# Editing a minibinder against nuclear transport factor 2

A phenylalanine stands out from a helix of nuclear transport factor 2, near other aromatic side chains and a scattering of polar ones. This patch of the Schistosomatidae protein was the site for a 63-residue minibinder. All structures and binding effects described here are computed predictions, and none was measured.

Target sequence: MSNYMLYPENYHELGASFVTQYYHFMQVDRNSVDTFYHPQARMTYEGQEIVGKDKIAEKFRSLPANTIQIVTTSVDVHPCENSILILVRGQLKCDEDPILPFCEMFFLRKFGNCFLISDSMFRLSLHNF

Starting binder: SSLLTEEEQDERYKKMNKRELIELFIVDFGAWAEARRRGDKKEARRLARALKRIKKAVREAKN

Backbone model:
């Protein structure tokens, strides 16, 4: 059986639904969002590589924003064996600051019966001349 | 679980903190994905409702 057949007709829906839920929790309970990450997950945040669920939680707590609002503009999803690769483009607003565009990648791997983030990458989509 | 009414599920959620609720959400999200994969529309719909209720519980939880 092909590895692409784990969720052949559902992978777009699965990825899009995950993104909706992940950003919902990021907006309402940022201090618990590390729960979505595998204990040994790797996150690259604006070029800084962070390994481990506990270190990722520290990064989220360290962000200077009190509130974060997030909307997505596009979500691309590919299946990859028993995993899902997701690319998000969106906009975020921290507190009363100007709205900033961003992109974020998630690699969701299945561990037992749960999907957890094993890898992610986050970048603000700003001009860099 | 299918053994609890939605009202009984809500009472259970009220006893859980936000982290515990998000852990439950992750488990039920995986179950939803599996129900969708096997074409079990009734179970998938039940789990989708449960996921919505857990999200509400997270917003309402004190800690």
């Amino acid at each position: 059986m092909s590895n692409y057949m784990l969720y052949p007709e559902n992978y777009h829906e699965l990825g899009a639904s995950f993104v909706t839920q992940y950003y919902h929790f990021m907006q309402v309970d940022r201090n618990s969002v590390d729960t979505f990450y595998h204990p040994q997950a790797r996150m690259t945040y604006e070029g800084q590589e962070i390994v481990g669920k506990d270190k990722i939680a520290e990064k989220f707590r360290s962000l200077p924003a009190n509130t974060i609002q997030i909307v997505t503009t596009s979500v691309d999803v590919h299946p990859c064996e028993n995993s899902i690769l997701i690319l998000v483009r969106g906009q975020l607003k921290c507190d009363e600051d100007p709205i900033l565009p961003f992109c974020e990648m998630f690699f969701l791997r299945k561990f037992g019966n749960c999907f957890l983030i094993s890898d992610s990458m986050f970048r603000l989509s700003l001009h860099n001349f | 679980s299918s053994l609890l009414t939605e009202e009984e599920q809500d009472e259970r959620y009220k006893k859980m903190n936000k982290r515990e609720l998000i852990e439950l959400f992750i488990v039920d999200f995986g179950a939803w994905a599996e129900a969708r994969r096997r074409g079990d529309k009734k179970e998938a719909r039940r789990l989708a409702r449960a996921l919505k209720r857990i999200k509400k519980a997270v917003r309402e939880a004190k800690n």

The binder's second helix lay across the site, and its third helix reached that phenylalanine, the target's Phe25. In each round, a script edited the best design so far.

## Round 1: Ile22 to Lys and Val58 to Leu

The binder's Ile22, which lay against target Phe25, Ser32, Thr35 and Phe36, became Lys. Val58, also against Phe25, became Leu. The variant was predicted to grip the target far more loosely than the starting design, and both edits were dropped.

No reliable bound structure emerged. Burying a charge among aromatic rings is a likely cause, although Leu58 may have contributed.

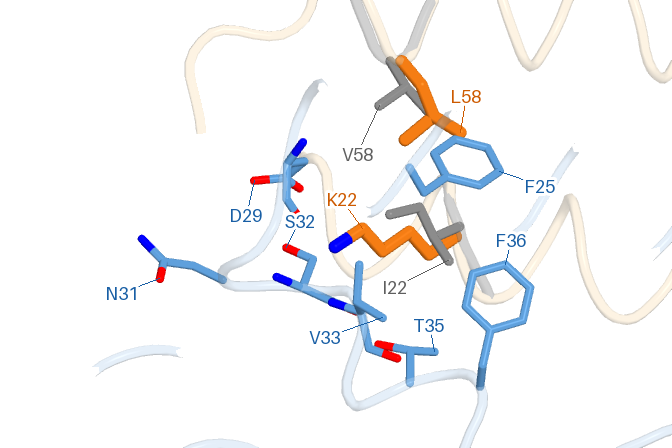
Ile22 to Lys and Val58 to Leu, overlaid on the earlier pose near target Phe25, Thr35 and Phe36, with old side chains gray, new ones orange and target residues blue. Each close-up shows one of several predicted models, with close polar atoms joined by dashes; the text goes by what most predictions agree on, which may be fewer bonds.

## Round 2: Arg37 to Asp

The binder's Arg37, which rested on target Tyr7, became Asp. With this edit, the binder was expected to bind more tightly, and it became the best design so far.

Asp37 formed a hydrogen bond to the backbone of target Glu9. A short carboxylate is a good acceptor for an exposed backbone NH, which probably suited this loop. Elsewhere, binder Arg19 came near the like charge of target Lys53.

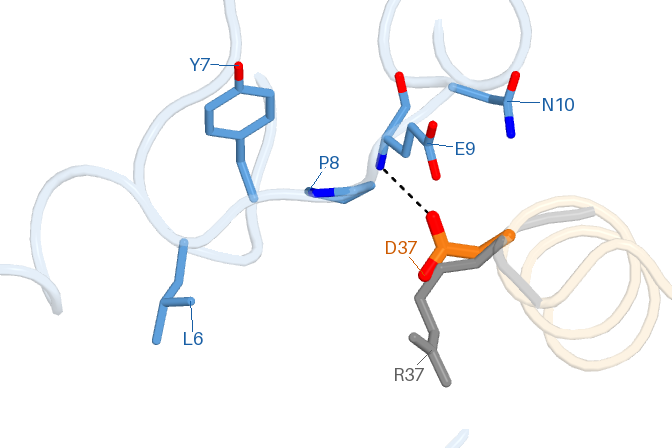
Arg37 to Asp beside target Tyr7, Pro8 and Glu9.

## Round 3: Glu11 to Arg and Asp37 to His

The binder's Glu11, which had no lasting target contact, became Arg, and Asp37, bonded to the target's Glu9 backbone, became His. The pair was a predicted loss for binding and was discarded.

Arg11 found no partner, while His37 leaned on target Pro8 without the hydrogen bond. That missing bond is the likelier explanation.

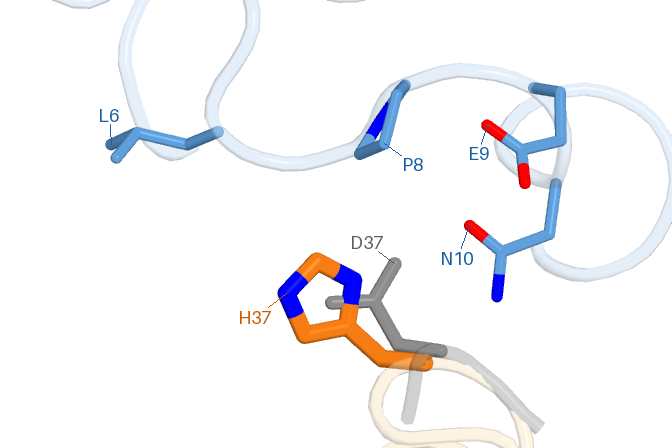
Asp37 to His beside target Pro8 and Glu9.

## Round 4: Asp37 to Tyr

The binder's Asp37, still bonded to the target's Glu9 backbone, became Tyr. Predicted affinity fell relative to the best design so far, so Asp stayed.

Like His, Tyr settled on target Pro8, and binder Glu23 also lost touch with target Thr35. This lone edit suggests that a ring against the proline was a poor substitute for the backbone bond.

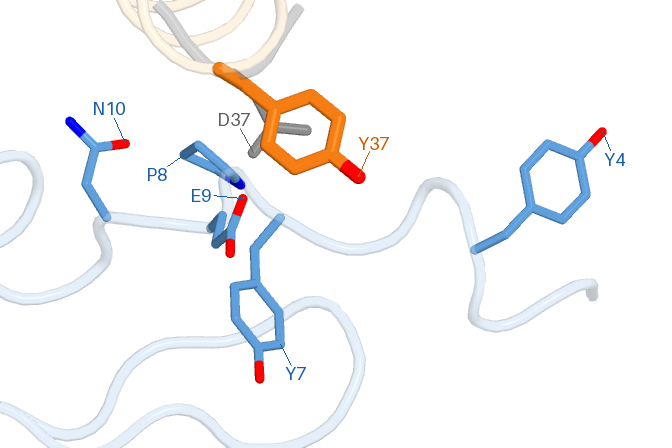
Asp37 to Tyr beside target Tyr7, Pro8 and Glu9.

## Round 5: Lys55 to His

The binder's Lys55, which hydrogen-bonded to target Gln21 and lay along Gln21, His24 and Phe25, became His. In the model, the variant held the target far more loosely than the best design so far, and it was set aside.

His55 kept the Gln21 bond but no longer reached target Phe25, which also lost contact with the binder's own Phe25. Lysine offers a flexible hydrocarbon stem as well as a polar tip, and the shorter, stiffer His apparently could not do both jobs.

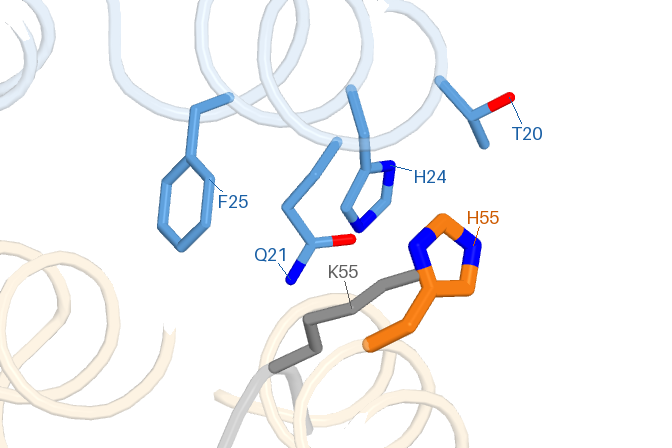
Lys55 to His beside target Gln21, His24 and Phe25.

## Round 6: Ile26 to His and Ala31 to Ile

The binder's Ile26, nestled against target Thr35, Phe36 and Cys114, became His. Ala31, which grazed target Asn113, became Ile. The binder was expected to bind less tightly, and neither edit was kept.

His26 retained those neighbors and added hydrogen bonds to Thr35, while Ile31 made no stable contact. However, binder Arg19 lost its own bond to Thr35, and Lys18 left target Asp29. The new bonds may simply have displaced useful interactions.

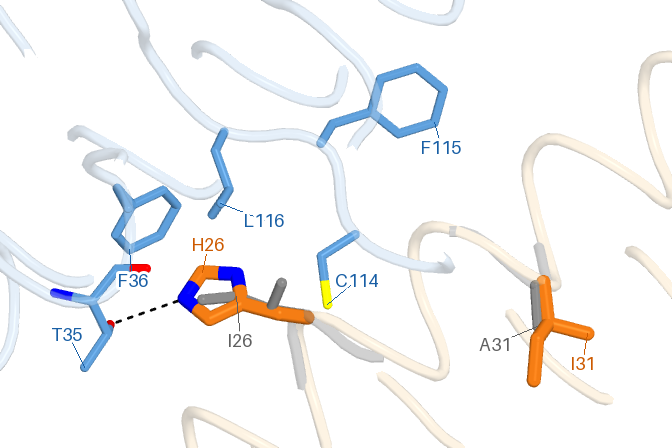
Ile26 to His and Ala31 to Ile near target Thr35, Phe36 and Cys114.

## Round 7: Ile22 to Val and Ile26 to Val

The binder's Ile22 and Ile26 both became Val. Each had touched target Thr35 and Phe36, with Ile22 also meeting Phe25 and Ser32, and Ile26 meeting Cys114. The pair was a predicted gain for binding and was carried forward.

Val22 stayed on target Phe25 and Ser32, Val26 stayed on Thr35 and Phe36, and binder Phe29 now reached target Gln21. Valine keeps isoleucine's branched, nonpolar character with one carbon fewer, so the helix may have seated more comfortably. Neither edit can be credited alone.

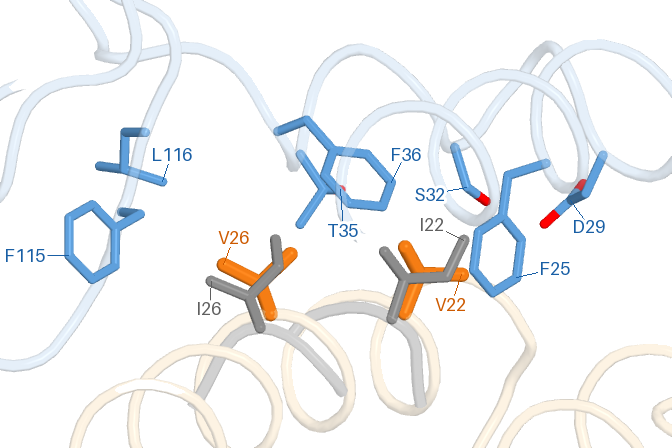
Ile22 to Val and Ile26 to Val near target Phe25, Ser32, Thr35 and Phe36.

## Round 8: Val22 to Trp and Glu34 to Lys

The binder's Val22, against target Phe25 and Ser32, became Trp. Glu34, in a salt bridge with target Lys110, became Lys. Predicted affinity dropped sharply, and the variant was rejected.

The model could not place this binder with confidence. Trp may have been too bulky, and Lys34 would have turned an attraction into a repulsion. Either could have been enough.

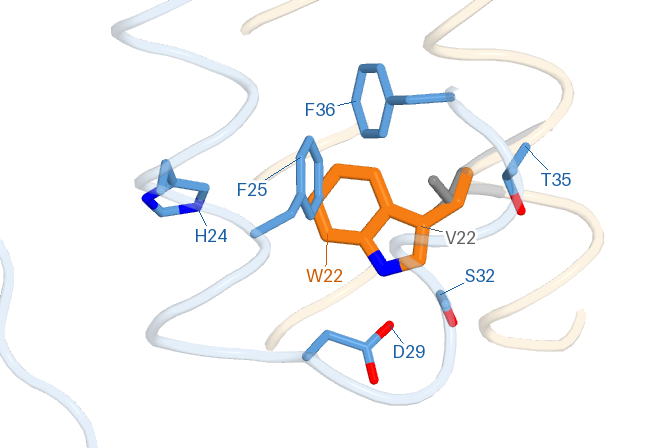
Val22 to Trp, overlaid on the earlier pose near target Phe25, Ser32 and Phe36.

## Round 9: Lys52 to Glu and Arg59 to Leu

The binder's Lys52 became Glu and Arg59 became Leu; neither original residue had a consistent target contact. The variant was predicted to grip more tightly, and it took over as the best design so far.

Leu59 rested on target Val28, while Glu52 only brushed Gln21. Pairing two nonpolar side chains plausibly extended the interface, though an effect of the charge reversal cannot be excluded.

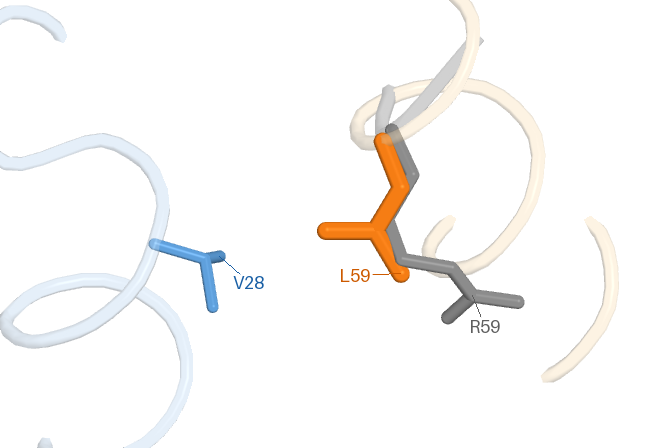
Arg59 to Leu beside target Val28.

## Round 10: Glu11 to Arg

The binder's Glu11, with no regular partner on the target, became Arg, this time alone. The binder was expected to bind about as tightly as before, and Glu was retained.

Arg11 also stayed clear of the target. This supports the inference that His37 caused the predicted loss in round 3.

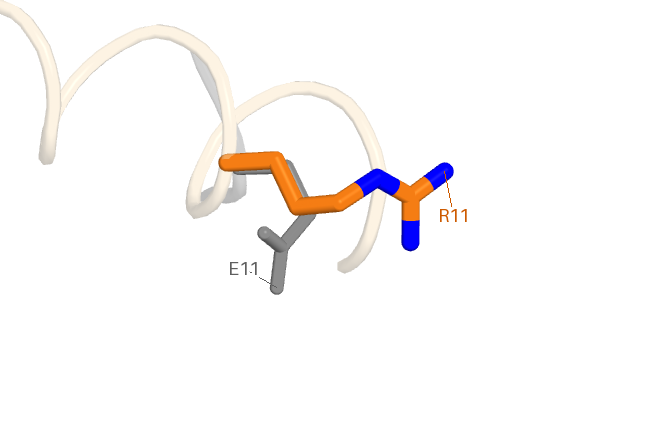
Glu11 to Arg, with no target residue near enough to draw.

## Round 11: Phe25 to Met and Ala33 to Val

The binder's Phe25, which touched target Gln21, Phe25 and Phe36, became Met. Ala33, against target Phe115, became Val. Together they were a large predicted loss for binding and were dropped.

No dependable pose was found. Met lacks a flat ring to set against the target's phenylalanines, and branched Val is less suited to a helix than Ala, so both edits are suspects.

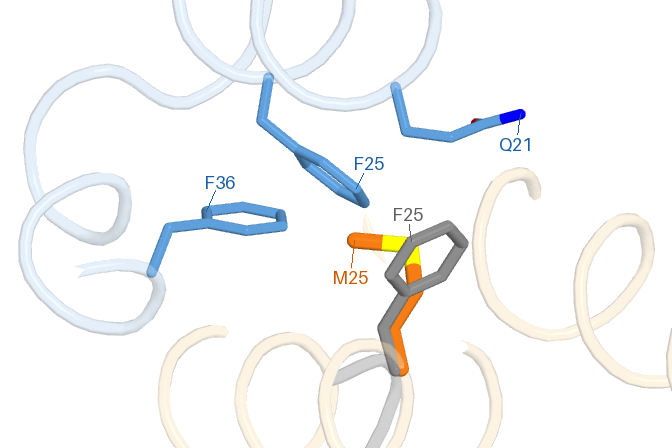
Phe25 to Met, overlaid on the earlier pose near target Gln21, Phe25 and Phe36.

## Round 12: Ala33 to Glu and Leu59 to Arg

The binder's Ala33, against target Phe115, became Glu, and Leu59, against target Val28, reverted to Arg. Computed affinity decreased relative to the best design so far, which stayed unchanged.

Glu33 pressed on target Leu14 and Phe115, an unpromising setting for a charge, and binder Asp37 lost its backbone bond. Arg59 gave up Val28 and only skimmed His24. Changes at either end of the interface could account for the result.

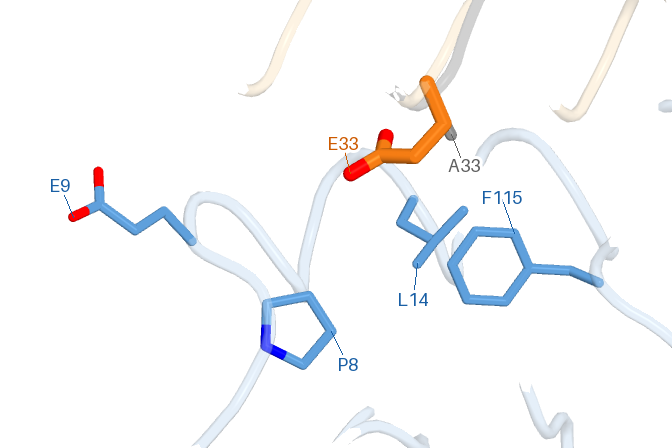
Ala33 to Glu beside target Leu14 and Phe115.

## Round 13: Asp37 to Val and Val58 to Trp

The binder's Asp37, bonded to the target's Glu9 backbone, became Val. Val58, touching target Phe25 and Asp29, became Trp. The modelled grip was looser than that of the best design so far, and both edits were discarded.

Val37 sat on target Pro8 without the bond, as His and Tyr had. Trp58 met Val28 and hydrogen-bonded to Asp29, but left Phe25. Its new contacts apparently did not offset what the pair gave up.

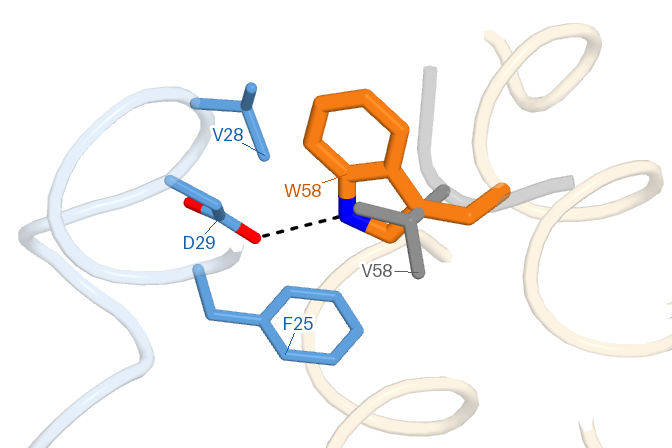
Val58 to Trp beside target Phe25, Val28 and Asp29.

## Round 14: Glu23 to Ser and Lys55 to Leu

The binder's Glu23, resting on target Thr35, became Ser. Lys55, bonded to target Gln21 and lying across His24 and Phe25, became Leu. The binder was expected to bind much less tightly, and the edits were not kept.

Ser23 hardly reached Thr35. Leu55 preserved the packing but could not form the hydrogen bond, the converse of His55. This fits a need for both parts of lysine, although Ser23 may share responsibility.

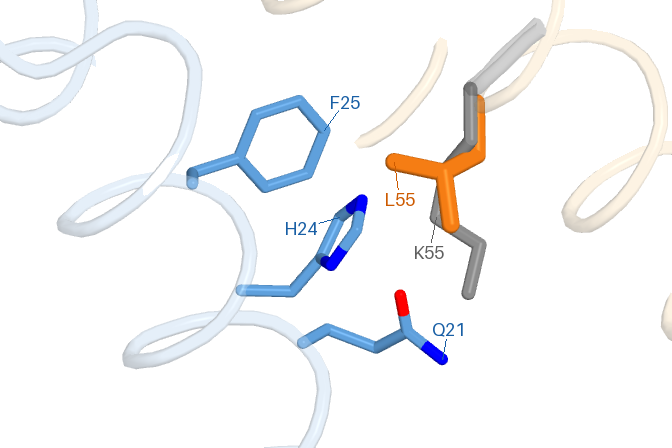
Lys55 to Leu beside target Gln21, His24 and Phe25.

## Round 15: Val27 to Ile

The binder's Val27, in faint contact with target Asn113 and Cys114, became Ile. The edit was predicted to be roughly neutral for binding, and Val stayed.

Ile27 merely grazed Cys114, so its extra carbon probably had little to pack against.

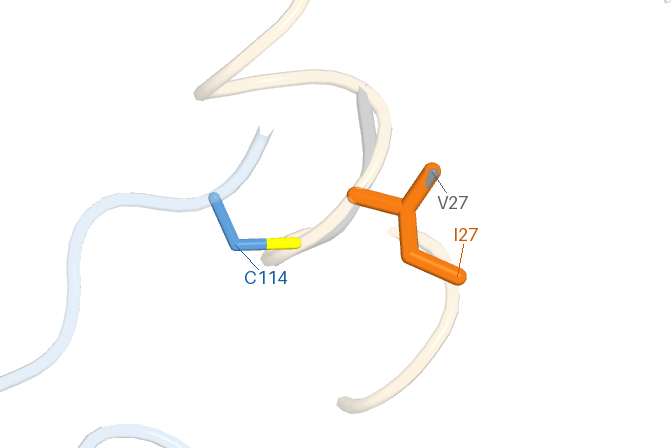
Val27 to Ile beside target Cys114.

## Round 16: Ala31 to Gly

The binder's Ala31, which brushed target Asn113, became Gly. Predicted affinity about matched the best design so far, and Ala was retained.

Gly31 made the same glancing contact, suggesting that the methyl group added little at the interface.

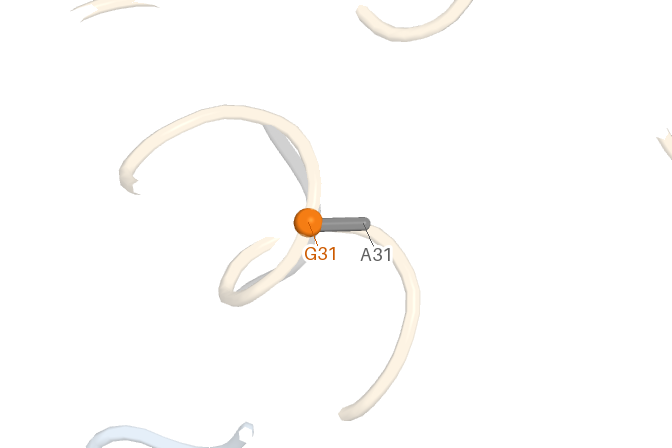
Ala31 to Gly, with no target residue near enough to draw.

## Round 17: Glu60 to Lys

The binder's Glu60, which had no persistent target contact, became Lys. The predicted grip was about as tight as before, and the edit was not adopted.

Lys60 found no partner either, which probably explains why reversing the charge mattered so little.

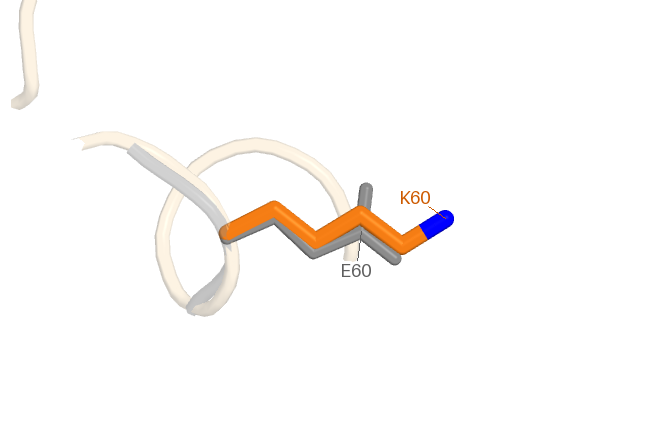
Glu60 to Lys, with no target residue near enough to draw.

## Round 18: Lys18 to Arg and Arg19 to Met

The binder's Lys18, against target Asp29, became Arg. Arg19, which formed a salt bridge with target Asp34 and hydrogen bonds to Thr35 and the Asn31 backbone, became Met. The binder was expected to bind less tightly, and the pair was dropped.

Arg18 gained a salt bridge with Asp29, but Met19 had no firm contact. The new bridge seemingly could not replace Arg19's polar network.

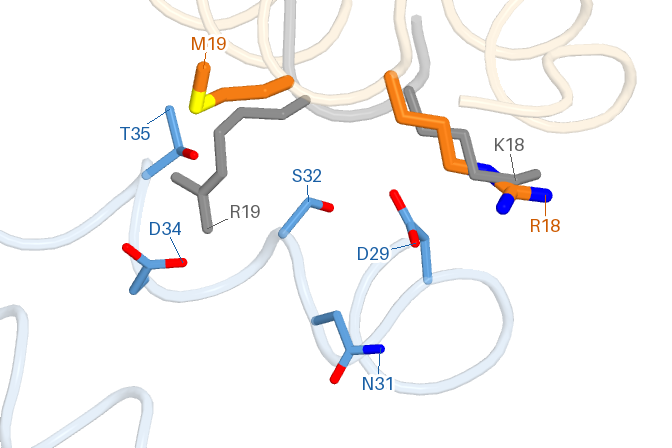
Lys18 to Arg and Arg19 to Met near target Asp29, Asn31, Asp34 and Thr35.

## The final design

The best design overall came from round 9 and carried Ile22 to Val, Ile26 to Val, Arg37 to Asp, Lys52 to Glu and Arg59 to Leu. It was predicted to bind far better than the start, with a confidently modelled interface.

Final binder: SSLLTEEEQDERYKKMNKRELVELFVVDFGAWAEARDRGDKKEARRLARALERIKKAVLEAKN

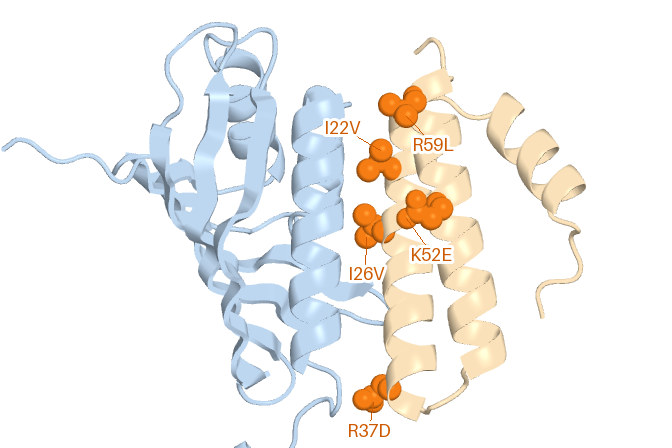
The final complex, with the target pale blue, the binder pale orange and side chains that differ from the start as orange spheres.

## What this target wants from a binder

The predictions favor a nonpolar center around the target's Phe25 and Phe36, with small branched side chains at binder positions 22 and 26, Phe at 25 and Val at 58. Binder Ala33 faced target Phe115, and Leu59 covered Val28. Binder Phe29 and Trp32 lay over Leu14 and Ser17, but were never varied.

Around that center, the predictions favor well-placed polar groups. Lone edits gave the clearest support for binder Asp37, bonding to the target's Glu9 backbone, and Lys55, bonding to Gln21 while covering Phe25. The best design also paired binder Arg19 with target Asp34, Glu34 with Lys110, and Arg36 with Glu13.

The predictions argue against trading the bond at binder position 37 for packing on target Pro8, or shortening Lys55. Less certainly, since these edits came in pairs, they discourage charge or bulk at 22, charge at 33, and removing Arg19 or the ring at 25. The lone edits at 11, 27, 31 and 60, all with little or no target contact, made little predicted difference.